The target is a bacterial serine aminopeptidase S33 domain-containing protein.

Target sequence: MTGPAPERVTIEGDGGIRLEARWDRPPTPHGAIVFCHPHPQHGGTMTAPLMHKVTKGLVARGLAVLRFNFRGVGLSSGDWAGGLGEIDDVAAAVHHAGTELPDVTPGLAGWSFGAATALAWQAREQDATPFAGIAPPVRTELVERLPQPHELVPARRLFILGDRDQFVTVEDMTGYVAEAGGALNVLSGSDHFFYFREDRVATMIADHFTNEE

Starting minibinder sequence: MLERKLARILEKALEDGFDESDARFLVFYLRFARNQEDAEDRIETFVRAVSEYQEDFDEPPEDIIERLLRIVR

All structures here, and all verdicts on whether binding rises, falls or holds, are computed rather than measured.

When R24K and V50Y are introduced into the binder together, the predicted complex is tighter. In the binder's second helix, Arg24 hydrogen-bonds to the backbone of target Pro40 and rests against Gly43, whereas Lys24 only grazes target His42 and Gly43. In the third helix, Val50 scarcely reaches target Thr47, while the larger Tyr50 lies against target Pro49. Aromatic rings pair well with proline, but the binder also shifts on the target, and this variant cannot separate the two replacements. Both are kept, and it becomes the parent, the best design so far.

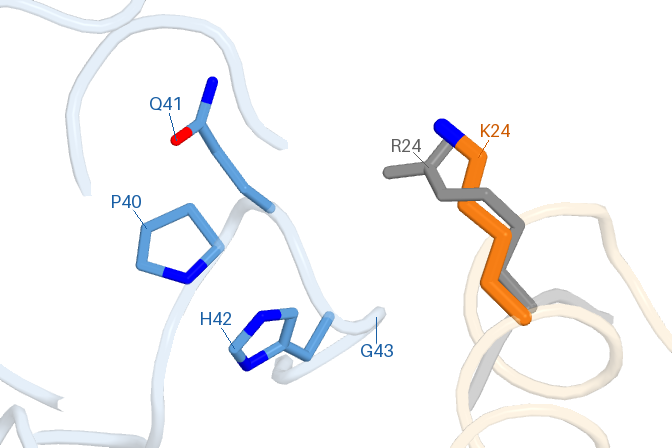
R24K near target Pro40, Gln41, His42 and Gly43, with the old side chain in gray, the new one in orange and target residues in blue. Here and below, any dashes link polar atoms that lie close in one sampled model; the text counts only contacts that most of the models share.

With F32T in place, the binder is predicted to outperform the parent. Phe32, in the second helix, contacts target Gln166 and Phe167. Thr32 keeps both neighbors and adds a hydrogen bond to Gln166, so a small polar side chain may suit this partly polar spot. Elsewhere, binder Glu52 gains a salt bridge to target Lys53, and binder Tyr53 a hydrogen bond to the backbone of target Thr47. F32T is carried forward.

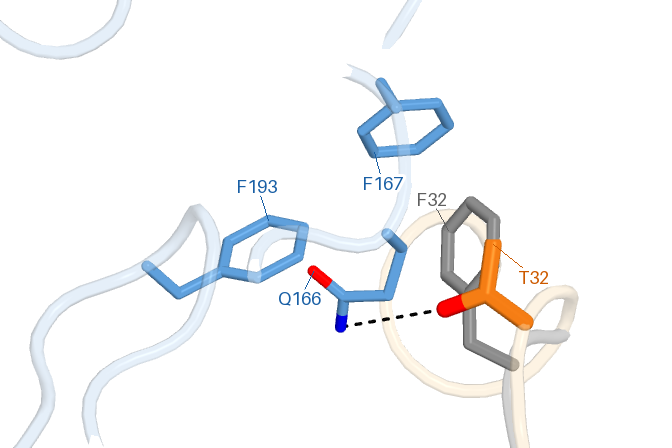
F32T beside target Gln166, Phe167 and Phe193.

Taken on its own, S21N appears binding-neutral in the model. Binder Ser21, in the second helix, sits against target Gly43, and the longer Asn21 also reaches target Thr45. Binder Tyr53 meanwhile loses its hydrogen bond to target Thr47. The added reach brings no net benefit, and Ser21 stays.

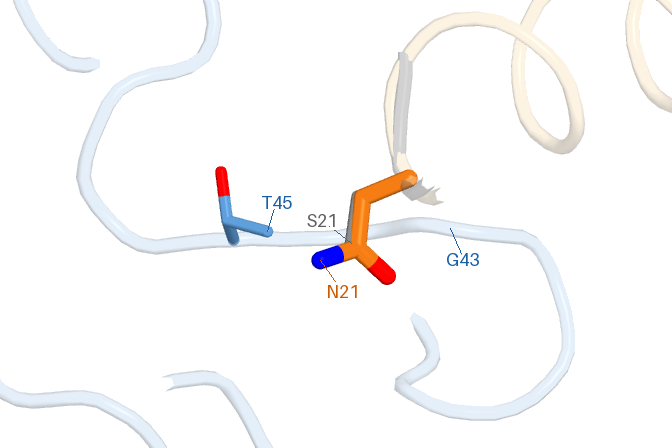
S21N with target Gly43 and Thr45.

Per the model, binding after D38E moves neither up nor down relative to the parent. Neither acidic side chain makes lasting contact with the target from this third-helix position, which fits the outcome. Binder Tyr53 gains contact with target Lys53 and loses its bond to target Thr47, and the salt bridge from binder Glu52 disappears. The parent is unchanged.

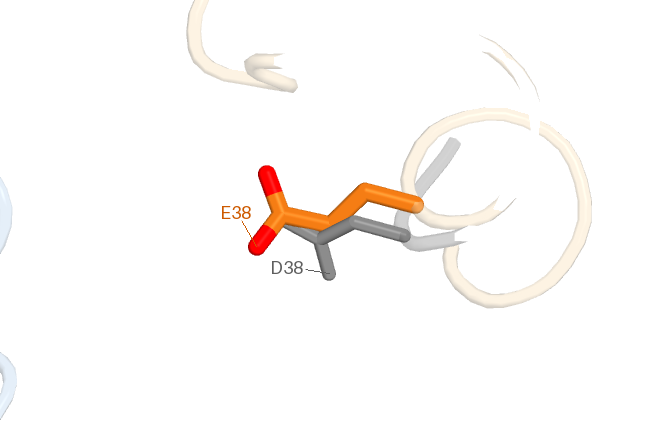
D38E, with no target residue close enough to draw.

As far as predicted binding goes, F25L is strongly detrimental. From the second helix, binder Phe25 nestles among target Pro38, Gly43, Gly44, Trp111 and Phe193. The Leu25 variant cannot be placed reliably on the target, so its contacts are unknown. A broad, flat ring probably covers the glycine backbone and meets the aromatic neighbors in a way that branched leucine cannot. Phe25 stays.

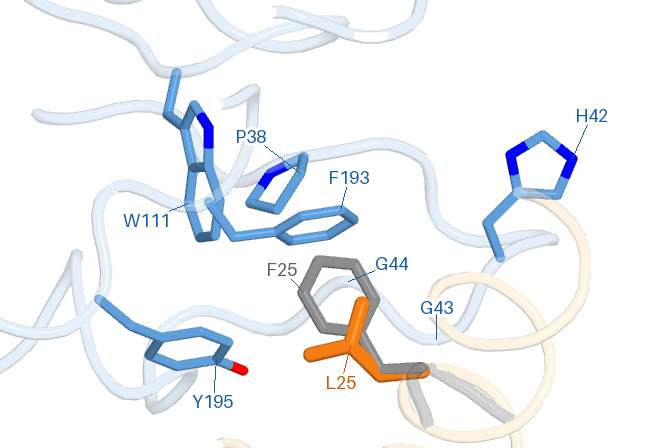
F25L among target Pro38, Gly43, Gly44, Trp111 and Phe193.

When R48K is introduced, the modelled complex is about as tight as before. Binder Arg48, in the third helix, only brushes target Phe196, and Lys48 keeps the charge but has no steady partner. The hydrogen bond from binder Thr32 to target Gln166 drops out at no evident cost. The replacement is not kept.

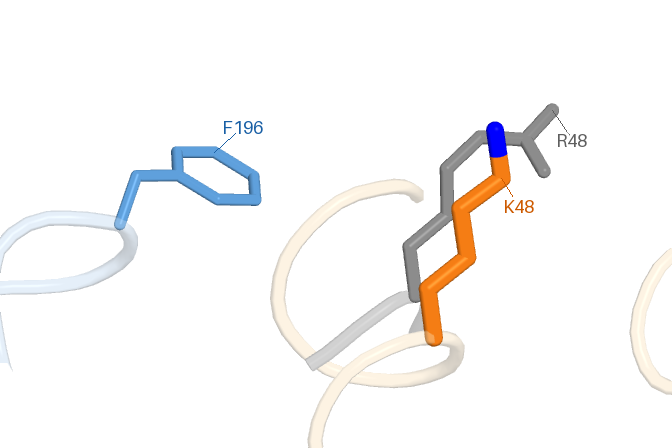
R48K near target Phe196.

With T32S in place, the binder roughly matches the parent in predicted binding. Ser32 still touches target Gln166 and Phe167 but lacks threonine's hydrogen bond, and binder Glu52 loses its salt bridge. This suggests that the gain from F32T owes more to exchanging a bulky ring for a small polar group than to either bond. Thr32 remains.

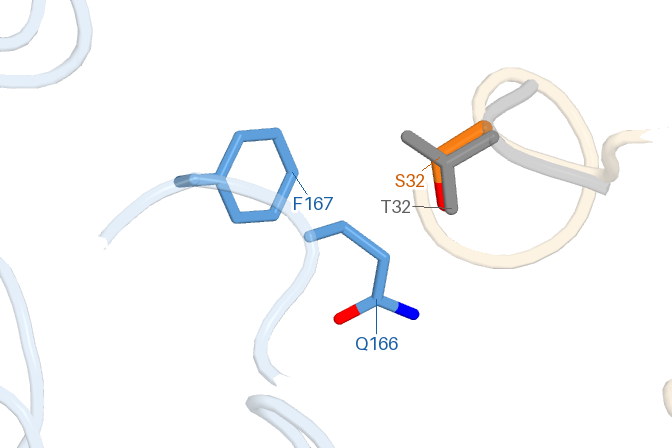
T32S beside target Gln166 and Phe167.

Taken alone, F25W appears neutral for computed binding. Trp25 retains all of phenylalanine's target neighbors and adds contact with target His42, including a hydrogen bond between the backbones. Binder Glu52 loses its salt bridge, and binder Tyr53 trades its bond to target Thr47 for contact with target Lys53. Set beside leucine, tryptophan suggests that this site needs a large aromatic face, although the extra size earns nothing. The parent keeps Phe25.

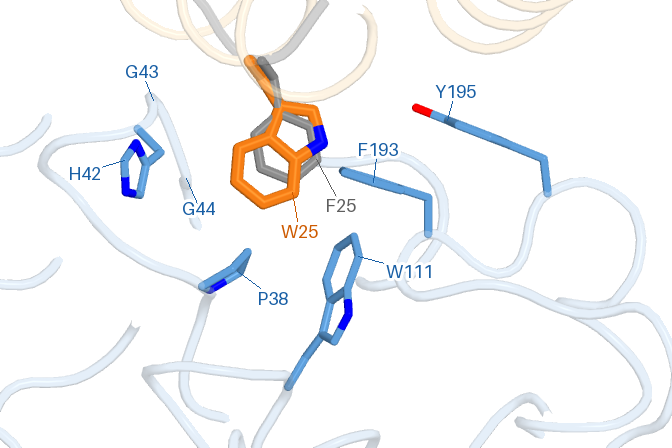
F25W among target Pro38, His42, Gly43, Gly44, Trp111 and Phe193.

Per the model, binding after D19S moves upward from the parent. The position lies in the binder loop before the second helix, where neither Asp19 nor Ser19 steadily touches the target. Binder Tyr53 again swaps target Thr47 for Lys53, but neutral variants do that too, so the contacts do not explain the gain. An effect on loop shape or charge is possible. D19S joins the parent.

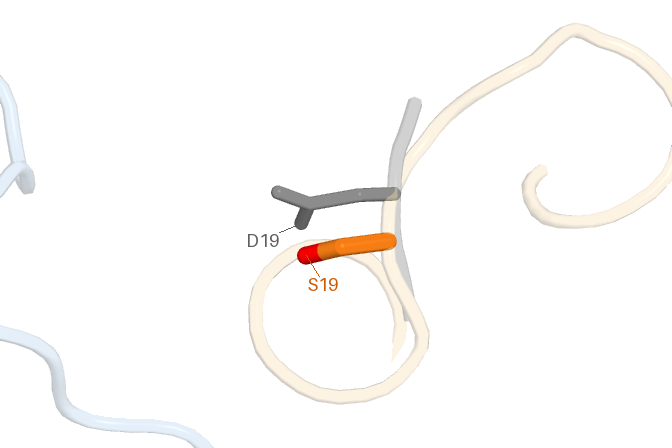
D19S, with no target residue near enough to show.

As far as binding the target goes, D38E is predicted to be neutral in this new parent too. Binder position 38 still has no lasting target contact with either side chain, and lengthening it leaves the charge the same. Asp38 is retained.

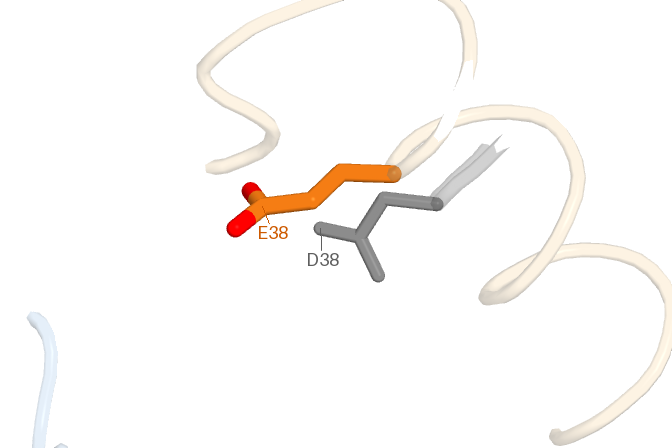
D38E, with no target residue within drawing range.

When Y53L is introduced, the predicted strength of the complex is essentially no different. Binder Tyr53, in the third helix, lies across target Pro49, His52 and Lys53, and Leu53 keeps the contacts with Pro49 and His52. Nonpolar bulk seems sufficient here, without a ring or hydroxyl. The parent stays as it is.

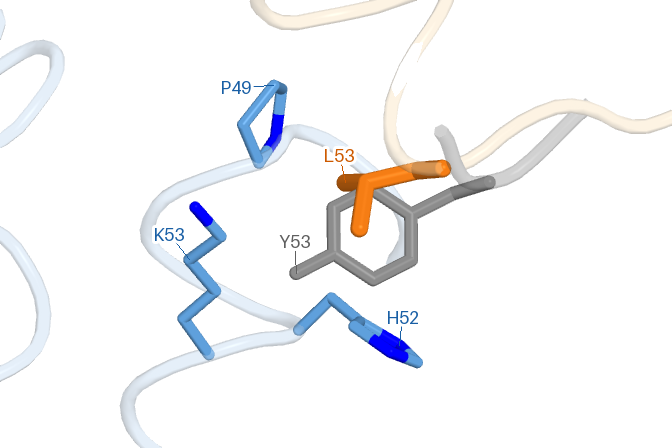
Y53L against target Pro49, His52 and Lys53.

With Y50V in place, the binder is predicted to underperform the parent by a wide margin. Tyr50 rests on target Pro49, which the shorter valine hardly reaches. The second helix suffers too: binder Ser21 leaves target Gly43, binder Thr32 loses its bond to target Gln166, and binder Phe25 loses the backbone hydrogen bond to target His42 that it makes in this parent. Tyr50 may therefore help seat the whole binder. Because this reversal leaves Lys24 untouched, it points to V50Y as the likely source of the first variant's gain. Tyr50 stays.

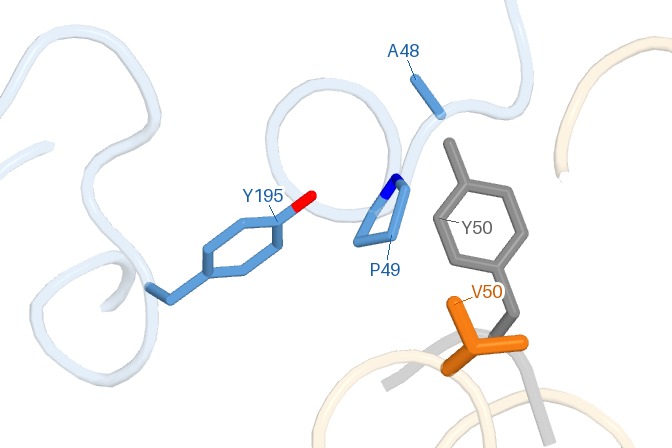
Y50V near target Ala48, Pro49 and Tyr195.

Taken on its own, F28T appears to disfavor modelled binding sharply. Binder Phe28, a helical turn from Phe25, fits among target His42, Leu142, Phe167 and Phe193, while Thr28 only skims His42 and Phe193. A short polar side chain probably leaves this largely hydrophobic site unfilled. Binder Lys24 and Phe25 pick up contacts that do not compensate, and Phe25 loses its backbone hydrogen bond. The variant is dropped.

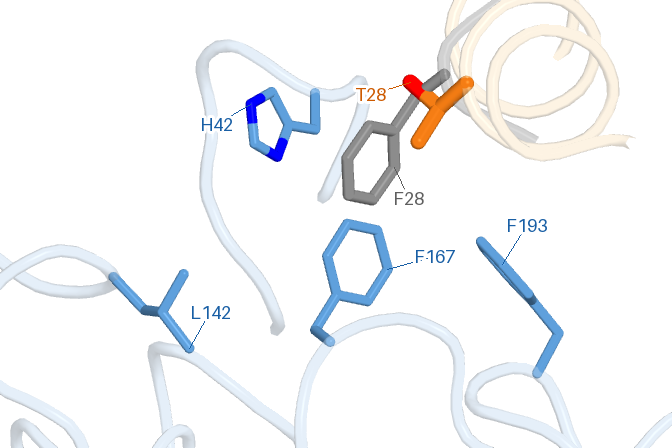
F28T among target His42, Leu142, Phe167 and Phe193.

Per the model, binding after F28M moves steeply downward from the parent. Met28 still meets target His42, Phe167 and Phe193, but misses Leu142. Binder Phe25 and Thr32 lose their hydrogen bonds, although binder Ser21 gains one to the backbone of target Gly43. Hydrophobicity alone seems insufficient, as a flexible chain may not reproduce the fit of a rigid ring among other rings. Phe28 is retained.

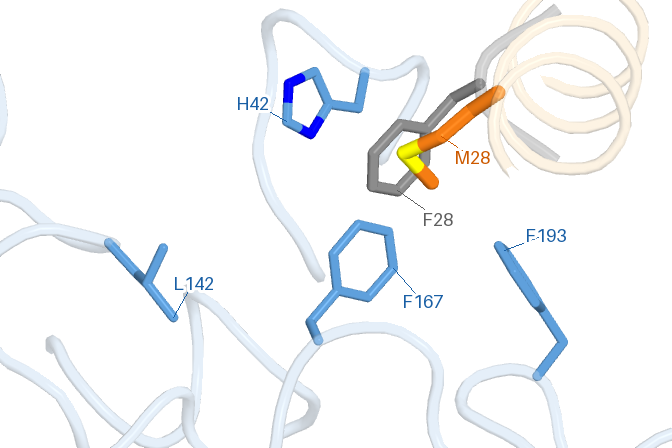
F28M with target His42, Leu142, Phe167 and Phe193.

As far as expected binding goes, F25H together with E52K is highly detrimental. The smaller, more polar His25 keeps target Gly43, Trp111 and Phe193 but loses Pro38, Gly44 and the backbone bond to His42. In the third helix, binder Lys52 puts a positive charge near target Lys53, where Glu52 makes a salt bridge. Binder Thr32 also loses its hydrogen bond. Poorer filling and charge repulsion could both contribute, and their shares cannot be separated. Neither replacement is kept.

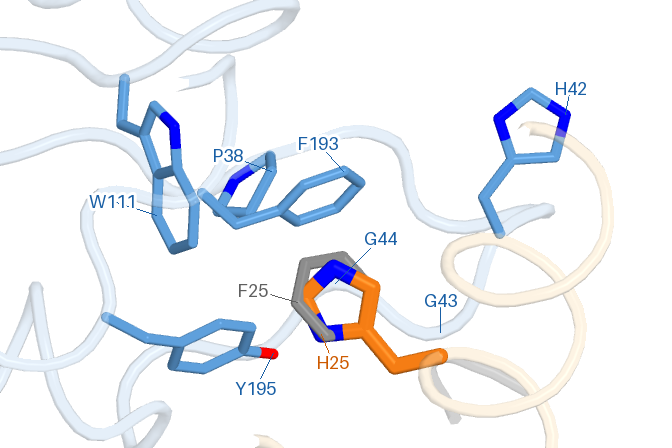
F25H among target Pro38, His42, Gly43, Gly44, Trp111 and Phe193.

When E52M and Y53I are introduced together, the computed complex is about as tight as the parent's. Binder Met52 gives up the salt bridge and merely brushes target Lys53. Binder Ile53, like leucine, holds target Pro49 and His52 but not Lys53. Unless the replacements offset each other, both the salt bridge and the ring look dispensable. The parent is unchanged.

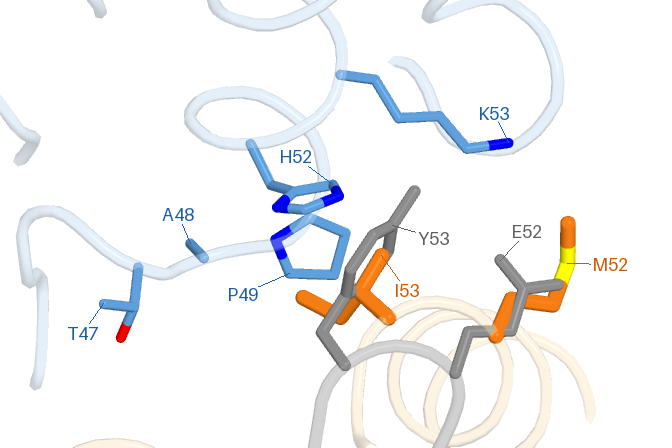
E52M and Y53I near target Pro49, His52 and Lys53.

With K24N and F28V in place, the binder falls far below the parent in predicted binding. Asn24, like Lys24, makes only glancing contact around target His42 and Gly43. Val28 keeps target His42 but loses Leu142, Phe167 and Phe193. As with F28M, binder Phe25 loses its backbone hydrogen bond while binder Ser21 gains a bond to target Gly43. The other position 28 variants make the missing ring the likelier cause, though K24N is not tested alone. Both replacements are discarded.

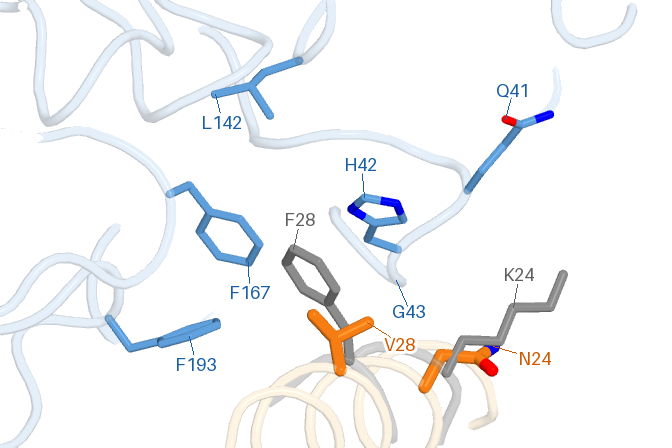
K24N and F28V with target Gln41, His42, Gly43, Leu142, Phe167 and Phe193.

The best design overall carries D19S, R24K, F32T and V50Y. It is predicted to bind far better than the starting design, and its interface is modelled with confidence.

Final sequence: MLERKLARILEKALEDGFSESDAKFLVFYLRTARNQEDAEDRIETFVRAYSEYQEDFDEPPEDIIERLLRIVR

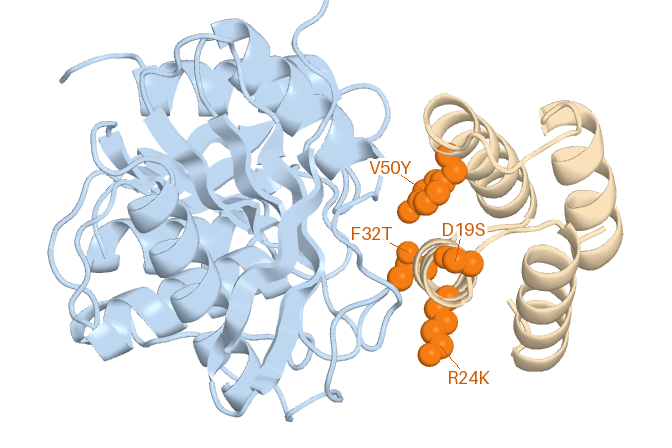
The whole final complex, with the target in pale blue, the binder in pale orange and the side chains that differ from the start as orange spheres.

For this target, the predictions favor a binder anchored by aromatic side chains at positions 25, 28 and 50. Position 25 takes phenylalanine or tryptophan against target Pro38, Gly43, Gly44, Trp111 and Phe193. Position 28 does best with phenylalanine among target His42, Leu142, Phe167 and Phe193, and position 50 with tyrosine on target Pro49. A small polar residue, threonine or serine, is favored at binder position 32 beside target Gln166. Serine is favored over aspartate at loop position 19, for reasons the contacts do not reveal. Binder Tyr29, Thr45 and Ala49 cover target Tyr195, but they are never varied, so their preferences are unknown.

The predictions tolerate conservative replacements at binder positions 21, 38 and 48, leucine at 53, and methionine at 52 paired with isoleucine at 53. They argue against leucine at 25, smaller nonaromatic residues at 28 (even methionine), valine at 50, and the combination of histidine at 25 with lysine at 52. Overall, they favor preserving the fit of the aromatic rings over preserving any single hydrogen bond or salt bridge.